# A minibinder for the 3H domain-containing protein from Clostridium

Target sequence: MRAKGENIIATPDGYSLIEKNNRYRDVIVTKHSNEDLKREMEIIVKYGGIIEDVIISHSVYGEITGSIMVKNLNDLNKFLERYNSNDTIPLSMLTNGIHMHIISSIDKESMELIKKELKDEGFLI

Starting binder: MEEFYRRIDEHVDDEEDRRLLREIFDEAQRARDRGEFSEDEFLRLVRSRVSDPETRLLFRALIYRVARQN

Computed backbone of the complex, before any changes:
């Protein structure tokens, strides 16, 4: 088997390597109504945060994890279009509105700004 | 660290549950300090001992942070 890595075009942009190796990653636990989901996610991406996962705890099924990778407002709008479709059950119906996100940021300062604003809005627990 | 103990006291009403969760958190911290930390093991303990979904998720987040401390 030939190495398939040779088909990967090396980009002159070191951007993707920096994203992988330099991002601060943390978790947050939030609780809010379904109507506040957009505002929560807007706050995170506003400071350059990436919403990597959503995690809920179901009393019967345990933890349910979704990888969503919302990196900016465009991703958020696409996510919300799918989330608000007739085929989607809102997080608030699966839990009491409480959920966990794994998020990442370009630096520690951005992470703290995200947390502060989420706390000021009353979403952060 | 002080914040985590405070949140246990504020969020968990049952005395036995508070004691158990403090012990789980302390052991996770010690295991990490020894290089013997197993995130899956401690998450299993939380699931087996804590029935409240909101409390489970809070401690899931705490264990995640222990696993990622430098």
């Amino acid at each position: 088997m030939r190495a398939k890595g040779e088909n990967i075009i090396a980009t002159p942009d070191g951007y993707s390597l920096i994203e992988k190796n330099n991002r601060y990653r943390d978790v947050i636990v939030t609780k809010h109504s379904n109507e506040d989901l957009k505002r929560e996610m807007e706050i995170i991406v506003k400071y350059g945060g990436i919403i990597e996962d959503v995690i809920i705890s179901h009393s019967v099924y345990g933890e349910i994890t979704g990888s969503i990778m919302v990196k900016n407002l465009n991703d958020l709008n696409k996510f919300l279009e799918r989330y608000n479709s007739n085929d989607t059950i809102p997080l608030s119906m699966l839990t009491n509105g409480i959920h966990m996100h794994i998020i990442s940021s370009i630096d520690k300062e951005s992470m703290e700004l995200i947390k502060k604003e989420l706390k000021d809005e009353g979403f952060l627990i | 660290m002080e914040e985590f103990y405070r949140r246990i006291d504020e969020h968990v009403d049952d005395e036995e549950d508070r004691r158990l969760l403090r012990e789980i958190f302390d052991e996770a911290q010690r295991a990490r300090d020894r290089g013997e930390f197993s995130e899956d093991e401690f998450l299993r303990l939380v699931r087996s001992r804590v029935s409240d979904p909101e409390t489970r998720l809070l401690f899931r987040a705490l264990i995640y942070r222990v696993a990622r401390q430098n």

All structures and effects here are computed, with each outcome resting on how a predicted interface is rated and none on measurement.

## Helix 4 and the target's strands

What happens if the binder's Glu54 goes to Arg, Leu57 to Thr and Ala61 to Thr? Predicted affinity falls, and the binder has no reliable placement. In the starting design, our parent sequence, Leu57 lies against the target's Ile55, Ile56, Ser57, Ile98, His99 and Met100, a patch that small, polar Thr may cover poorly. Arg54 also reverses a charge that paired with the target's Lys31.

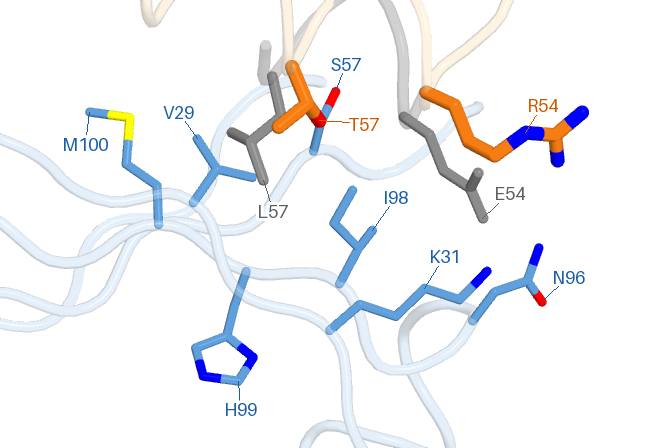
Leu57 to Thr and Glu54 to Arg, overlaid on the parent's pose near the target's Lys31, Ile98 and Met100, with old side chains gray, new ones orange and target residues blue. Throughout, dashed lines are the polar contacts of just the one model drawn; the text counts only contacts that most of the models share.

How about Arg7 to Gln, Arg47 to Tyr, Leu57 to Phe and Ala61 to Met? The set is computed to be unfavorable, and its pose is uncertain. Ala61 sat against the target's Val27, so Met may crowd that spot, as Phe may crowd Leu57's. In helix 1, Arg7 had hydrogen-bonded to the backbone of the target's Ile125.

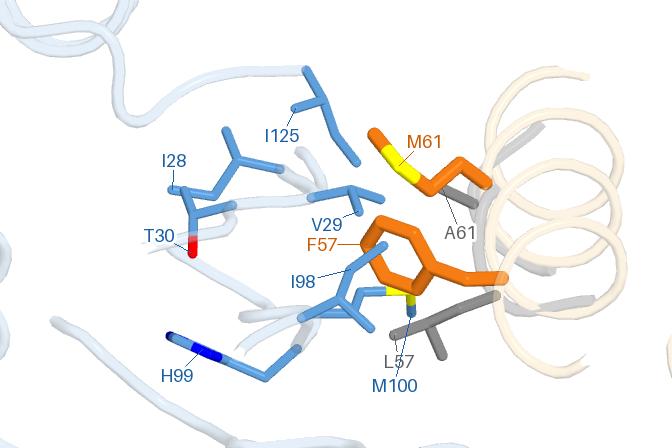
Leu57 to Phe and Ala61 to Met, overlaid on the parent's pose beside the target's Val29, Ile98 and Met100.

Suppose Pro53, Glu54 and Ala61 all go to Val? Predicted binding weakens, with no dependable pose. Pro53 rested on the target's Ser57 and Ser59, and Glu54 hydrogen-bonded to its Asn96. Valine cannot make that side-chain bond, and its branching near the backbone may strain the helix.

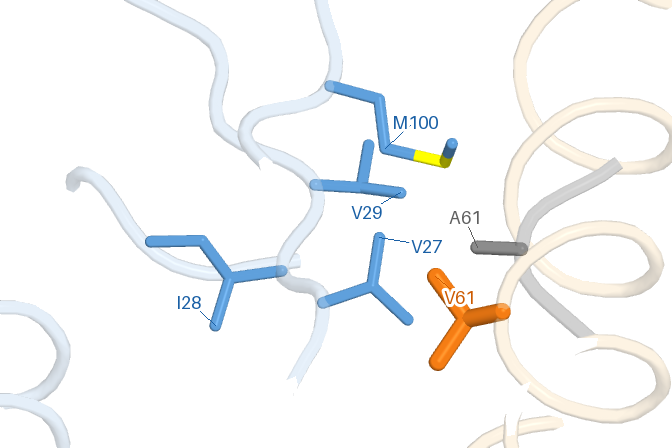
Ala61 to Val, with the target's Val27, Val29 and Met100.

What of Arg56 to Gln, Leu57 to Ile, Leu58 to Glu and Ala61 to Ile? Down goes the predicted affinity, and the docking is unresolved. Arg56 only grazed the target, but Leu58 was near its Val29, perhaps an awkward neighbor for a charge. The isoleucines also reshape the helix's contact face.

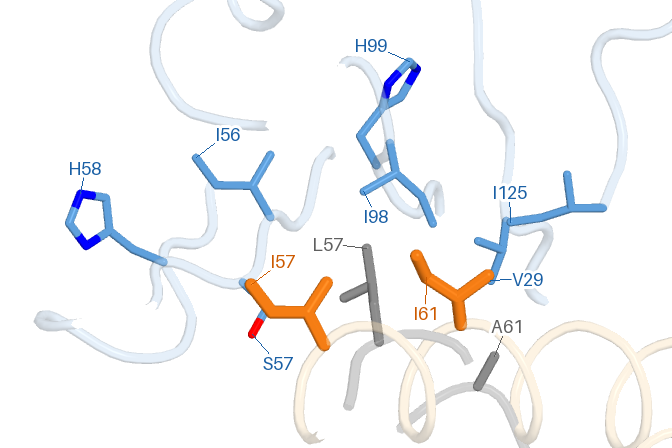
Leu57 to Ile and Ala61 to Ile, overlaid on the parent's pose near the target's Val29, Ile56 and Ile98.

Now take Pro53 to Ala, Arg56 to Gln and Leu57 to Lys: which way does it go? The combination is computed to be unfavorable and finds no convincing pose. Lysine would bring a charge into the largely nonpolar patch that Leu57 covered, a plausible cost, though the three changes cannot be separated.

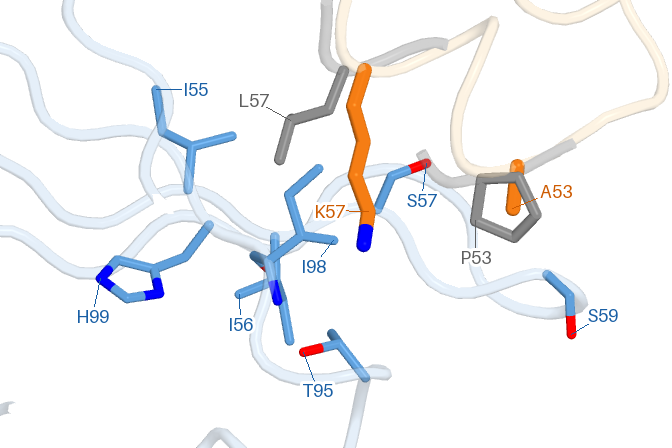
Leu57 to Lys and Pro53 to Ala, overlaid on the parent's pose by the target's Ile55, Ser57 and Ile98.

And Pro53 to Ile, Arg56 to Leu and Arg65 to Met? Predicted affinity drops, leaving the binder's position in doubt. Arg65 formed a salt bridge with the target's Asp26 and a hydrogen bond to the backbone of its Val27. Methionine keeps a long side chain but can replace neither interaction.

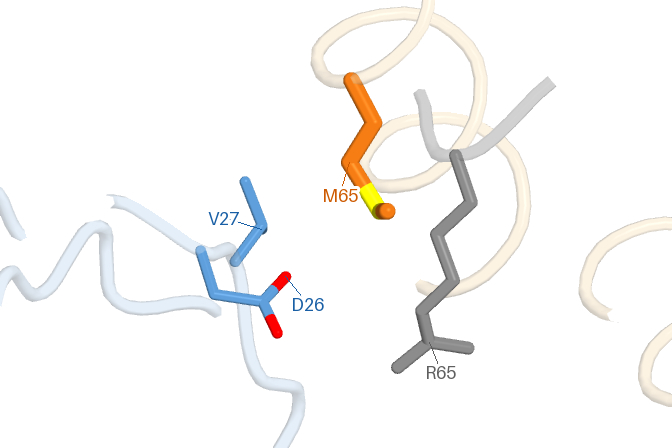
Arg65 to Met, with the target's Asp26 and Val27.

## The ends of helix 4

What follows from Pro53 to Ala, Glu54 to Val, Leu57 to Val and Arg65 to Lys? Predicted affinity is essentially unchanged, and the parent sequence stays. Ala53 merely brushes the target's Ser57, Val54 loses the polar links, and Val57 reaches only the target's Ile98 and His99. Lys65 does preserve the salt bridge to the target's Asp26, but the contacts do not explain why the losses cost so little.

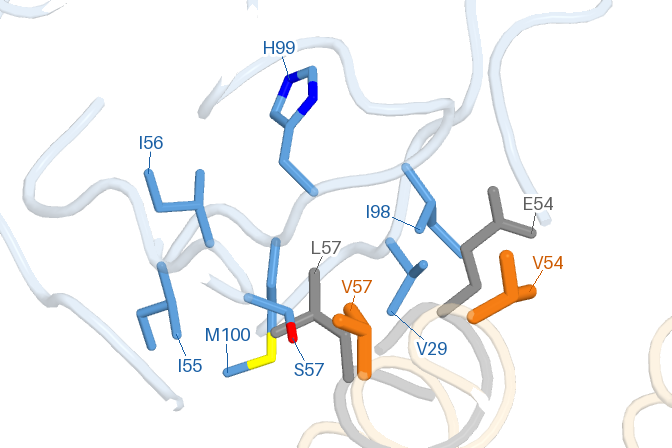
Leu57 to Val and Glu54 to Val, with the target's Ser57, Ile98 and His99.

What if Leu57 to Val comes with Pro53 to Gln and Tyr64 to Val? This round is computed to be unfavorable, with no trustworthy pose. Tyr64 lay across the target's Asp26, Val27 and Ile102, a span that valine probably cannot cover. Since Val57 was just tolerated, its new companions are the likelier cause.

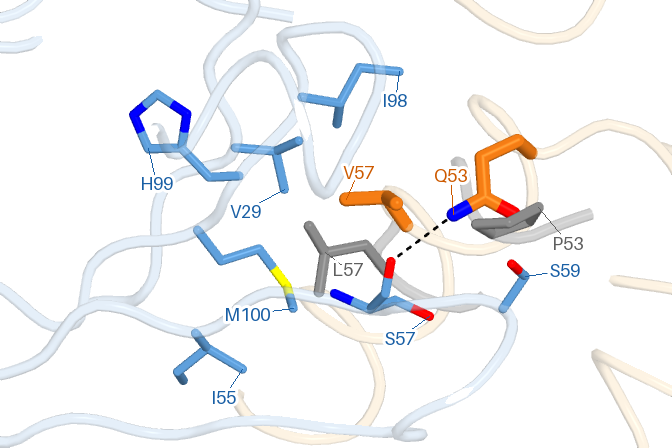
Leu57 to Val and Pro53 to Gln, with the target's Ser57, Ser59 and Ile98.

How does the binder take Arg7 to Leu, Arg47 to His, Ala61 to His and Tyr64 to Trp? Its predicted affinity falls, and no clear pose emerges. Larger rings at 61 and 64 may compete for room over the target's Val27, while Leu7 cannot donate Arg7's hydrogen bond.

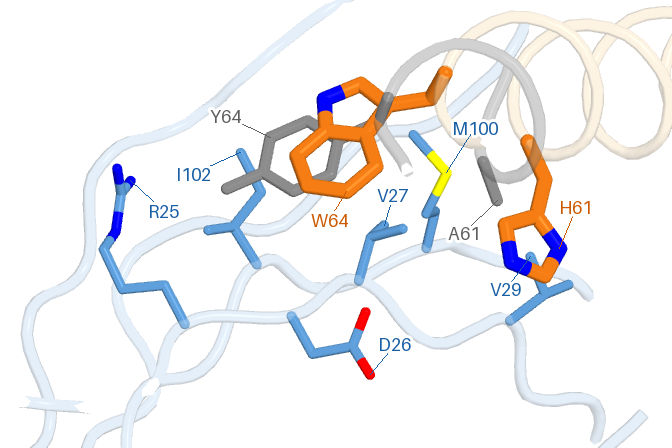
Tyr64 to Trp and Ala61 to His, with the target's Asp26, Val27 and Ile102.

Consider Arg47 to Leu, Arg60 to Val and Tyr64 to Met: what is the effect? It is computed to be unfavorable, and the complex is poorly defined. Arg60 leaned on the target's Met100 and formed a salt bridge with its Glu63. None of the new side chains offers that acid a polar partner, which may matter.

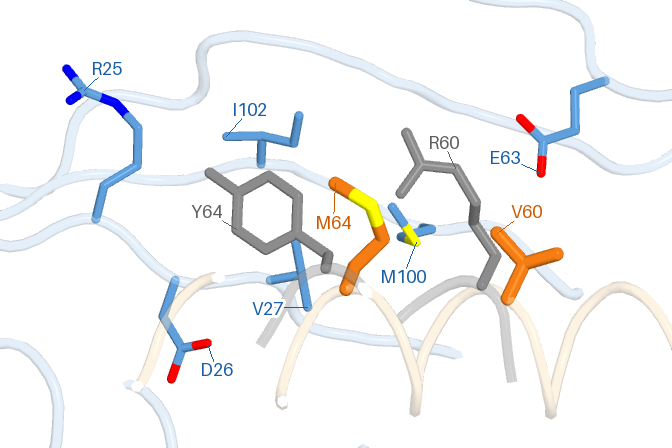
Tyr64 to Met and Arg60 to Val, overlaid on the parent's pose near the target's Val27, Glu63 and Met100.

What about Ile24 to Val, Glu54 to Asp, Tyr64 to Arg and Arg68 to Leu? Predicted affinity rises sharply, and this becomes the parent sequence. Arg68 had no stable contact, whereas Leu68 settles against the target's Arg25 and Asp26. Arg64 lays its long chain over the target's Val27, Met100 and Ile102, and Ala61 now meets Met100 too.

Asp54 keeps the contact with the target's Ile98 but loses Glu54's polar links, and Val24 is outside the interface. Extending the packing while removing a positive charge near the target's Arg25 may explain the gain, though no change is tested alone.

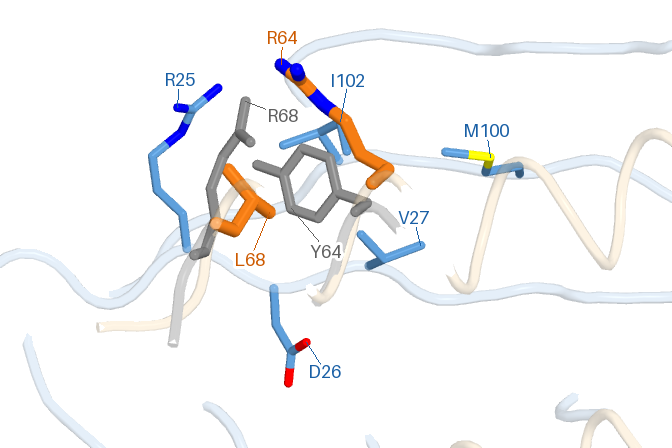
Tyr64 to Arg and Arg68 to Leu, with the target's Arg25, Asp26, Val27 and Met100.

## Helix 1 and the middle of helix 4

From this parent, what do Arg7 to Ile, Asp54 to Glu and Arg65 to Asp do? They are computed to be strongly unfavorable, and the pose becomes unreliable. Asp65 would put a negative charge beside the target's Asp26, where Arg65 had a salt bridge. Ile7 also forfeits hydrogen bonds to the backbone of the target's Leu124 and Ile125.

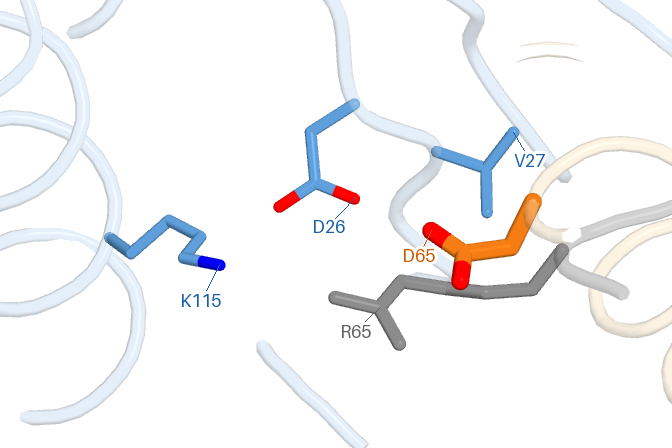
Arg65 to Asp, with the target's Asp26, Val27 and Lys115.

And if Phe4 goes to Tyr, Arg7 to Asn and Ala61 to Gln? Predicted affinity plunges, with no settled placement. Phe4 touched the target's Val27 and Ala61 its Met100, so both changes bring polar groups to nonpolar spots. Asn7 can donate hydrogen bonds but may be too short to reach Arg7's partners.

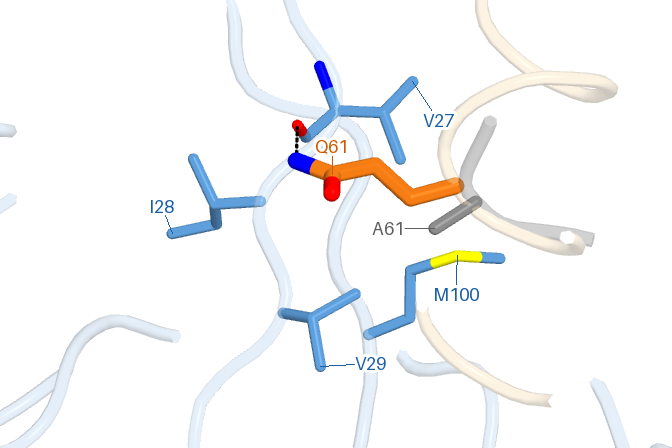
Ala61 to Gln, with the target's Val27, Val29 and Met100.

Where do Arg60 to Ser, Val66 to Ile and Gln69 to Ser lead? The set is computed to be favorable, and all three changes enter the parent sequence. Ser60 hydrogen-bonds to the target's Glu63, while Arg64 takes over the salt bridge, leaving the target's Val27 and Ile102 for its Ile55. The binder's Leu58 gains the target's Ile98, and Phe4 eases off Val27.

The small serine seems to make room for Arg64. Ile66 and Ser69 have no lasting target contact, although they could contribute indirectly.

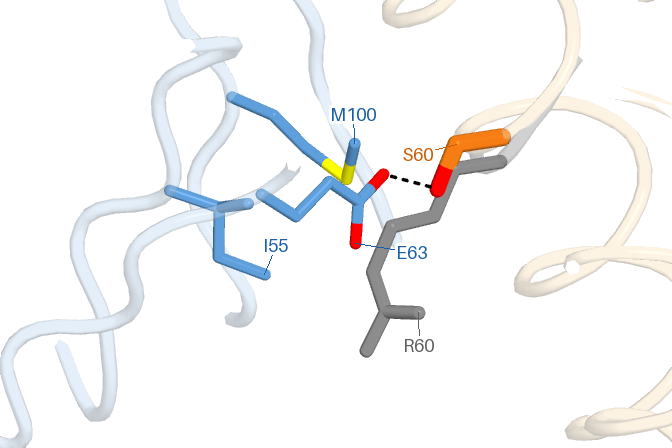
Arg60 to Ser, with the target's Ile55, Glu63 and Met100.

What comes of Arg7 to Ala, Arg47 to Glu and Ser60 to Thr? Predicted affinity falls steeply, and the binder shifts. Ala7 still touches the target's Ile125 but makes no hydrogen bonds, and Glu47 loses Arg47's glancing contact around the target's Glu63. Thr60 rests on the target's Met100 instead of bonding to Glu63, and Arg64 comes off the target's Ile55 and Met100. Even an extra methyl at 60 may disturb this arrangement.

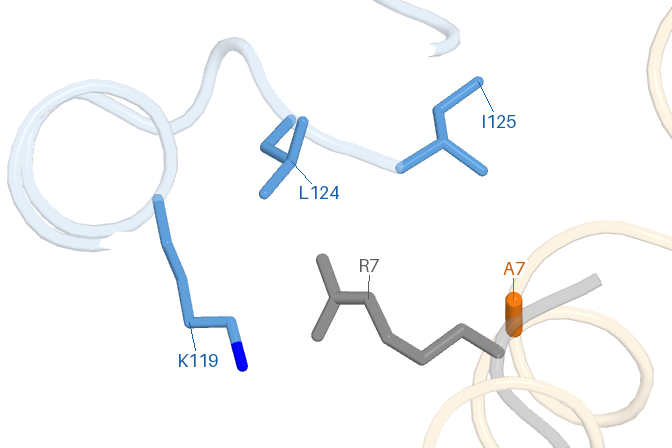
Arg7 to Ala, with the target's Lys119, Leu124 and Ile125.

How do Arg7 to Tyr, Arg47 to Gln, Asp54 to Trp and Ser60 to Tyr fare? Together they are computed to be highly unfavorable, yielding no credible pose. Large rings replace small polar groups next to the target's Ile98 and Glu63, where they may fit badly. Tyr7 is also unlikely to reproduce arginine's hold on the target's backbone.

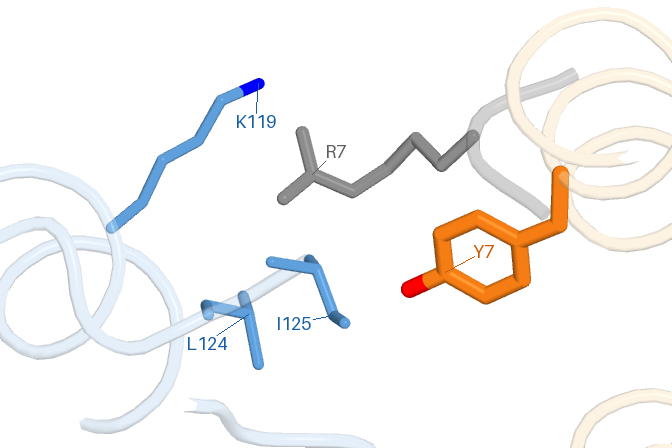
Arg7 to Tyr, with the target's Lys119, Leu124 and Ile125.

What about Pro53 to Leu, Leu57 to Arg and Ala61 to Glu? There is a large fall in predicted affinity, and the pose moves. Arg57 retains only the target's Ser57 and Ile98 from leucine's patch, and Glu61 meets the target's Val29 in place of Met100. Leu53 loses Pro53's backbone hydrogen bond to the target's Ser57, and even the unchanged Arg7 loses its hydrogen bonds. Charges on this nonpolar face probably push the binder out of position.

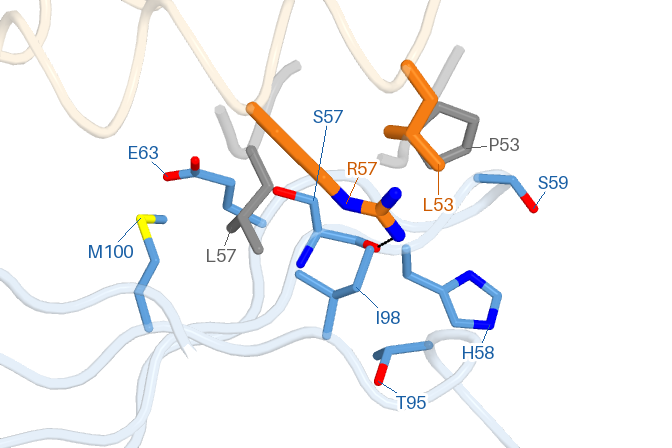
Leu57 to Arg and Pro53 to Leu, with the target's Ser57, His58 and Ile98.

## Around the target's Val29

What is the result of Phe4 to Leu, Ile8 to Leu and Glu16 to Ala? Predicted affinity rises, and the parent sequence takes all three. Leu4 gives up a faint contact with the target's Val27, Leu8 skims its Val29 and Ile125, and Ala16 stays clear of the interface. Elsewhere, Asp54 gains a hydrogen bond to the target's Asn96. These small differences hardly explain the gain, which may reflect better packing within the binder.

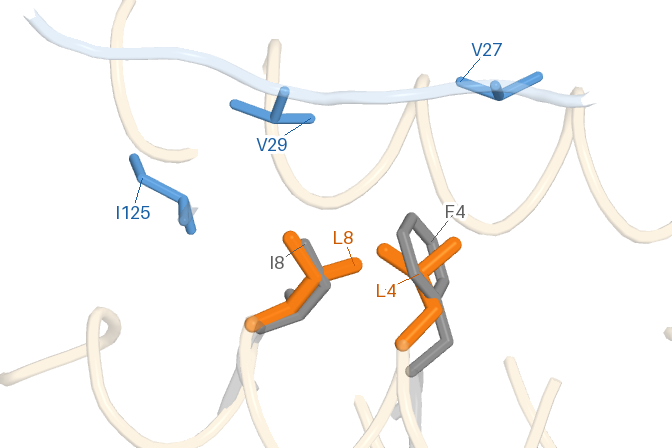
Ile8 to Leu and Phe4 to Leu, with the target's Val27, Val29 and Ile125.

And Leu8 to Phe, Leu57 to Ile and Arg65 to Lys? These are computed to be unfavorable, so the parent sequence stands. Phe8 presses on the target's Val29 and Ile125, and Ile57 keeps leucine's partners while adding Val29. Lys65 holds the salt bridge to the target's Asp26, but loses Val27 and sits near the target's like-charged Lys115. That may outweigh the added packing, since more contact need not mean a better fit.

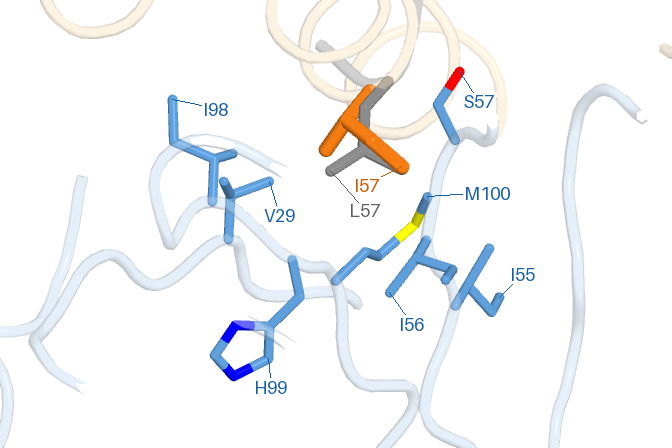
Leu57 to Ile, with the target's Val29, Ile55, Ile98 and Met100.

## What this target wants

The best design carries the changes at binder positions 4, 8, 16, 24, 54, 60, 64, 66, 68 and 69. Its interface is confidently modelled, and its predicted affinity is far above that of the start.

Final binder: MEELYRRLDEHVDDEADRRLLREVFDEAQRARDRGEFSEDEFLRLVRSRVSDPDTRLLFSALIRRIALSN

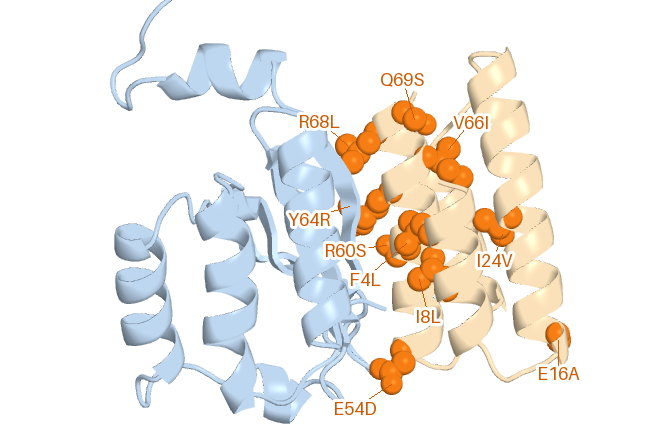
The whole final complex, with the target pale blue, the binder pale orange and side chains that differ from the start as orange spheres.

The predictions favor a helix 4 with a nonpolar center: Leu57 on the patch around the target's Ile55, Ile98 and Met100, and a small Ala61 against Met100. At one end, Pro53 meets the target's Ser57 and Ser59, and Asp54 bonds to its Asn96. At the other, Arg65 pairs with the target's Asp26, and Leu68 covers its Arg25 and Asp26. Between them, a small, polar Ser60 and a long, positive Arg64 share the target's Glu63. From helix 1, Arg7 bonds to the backbone of the target's Ile125, with His11 packed against that same residue.

The predictions disfavor charge at binder position 57, anything larger than Ala at 61, nonpolar or aromatic side chains at 60, loss of the positive charge at 65, and replacement of Arg7. Because every round combines several changes, these preferences are inferred from patterns across the variants.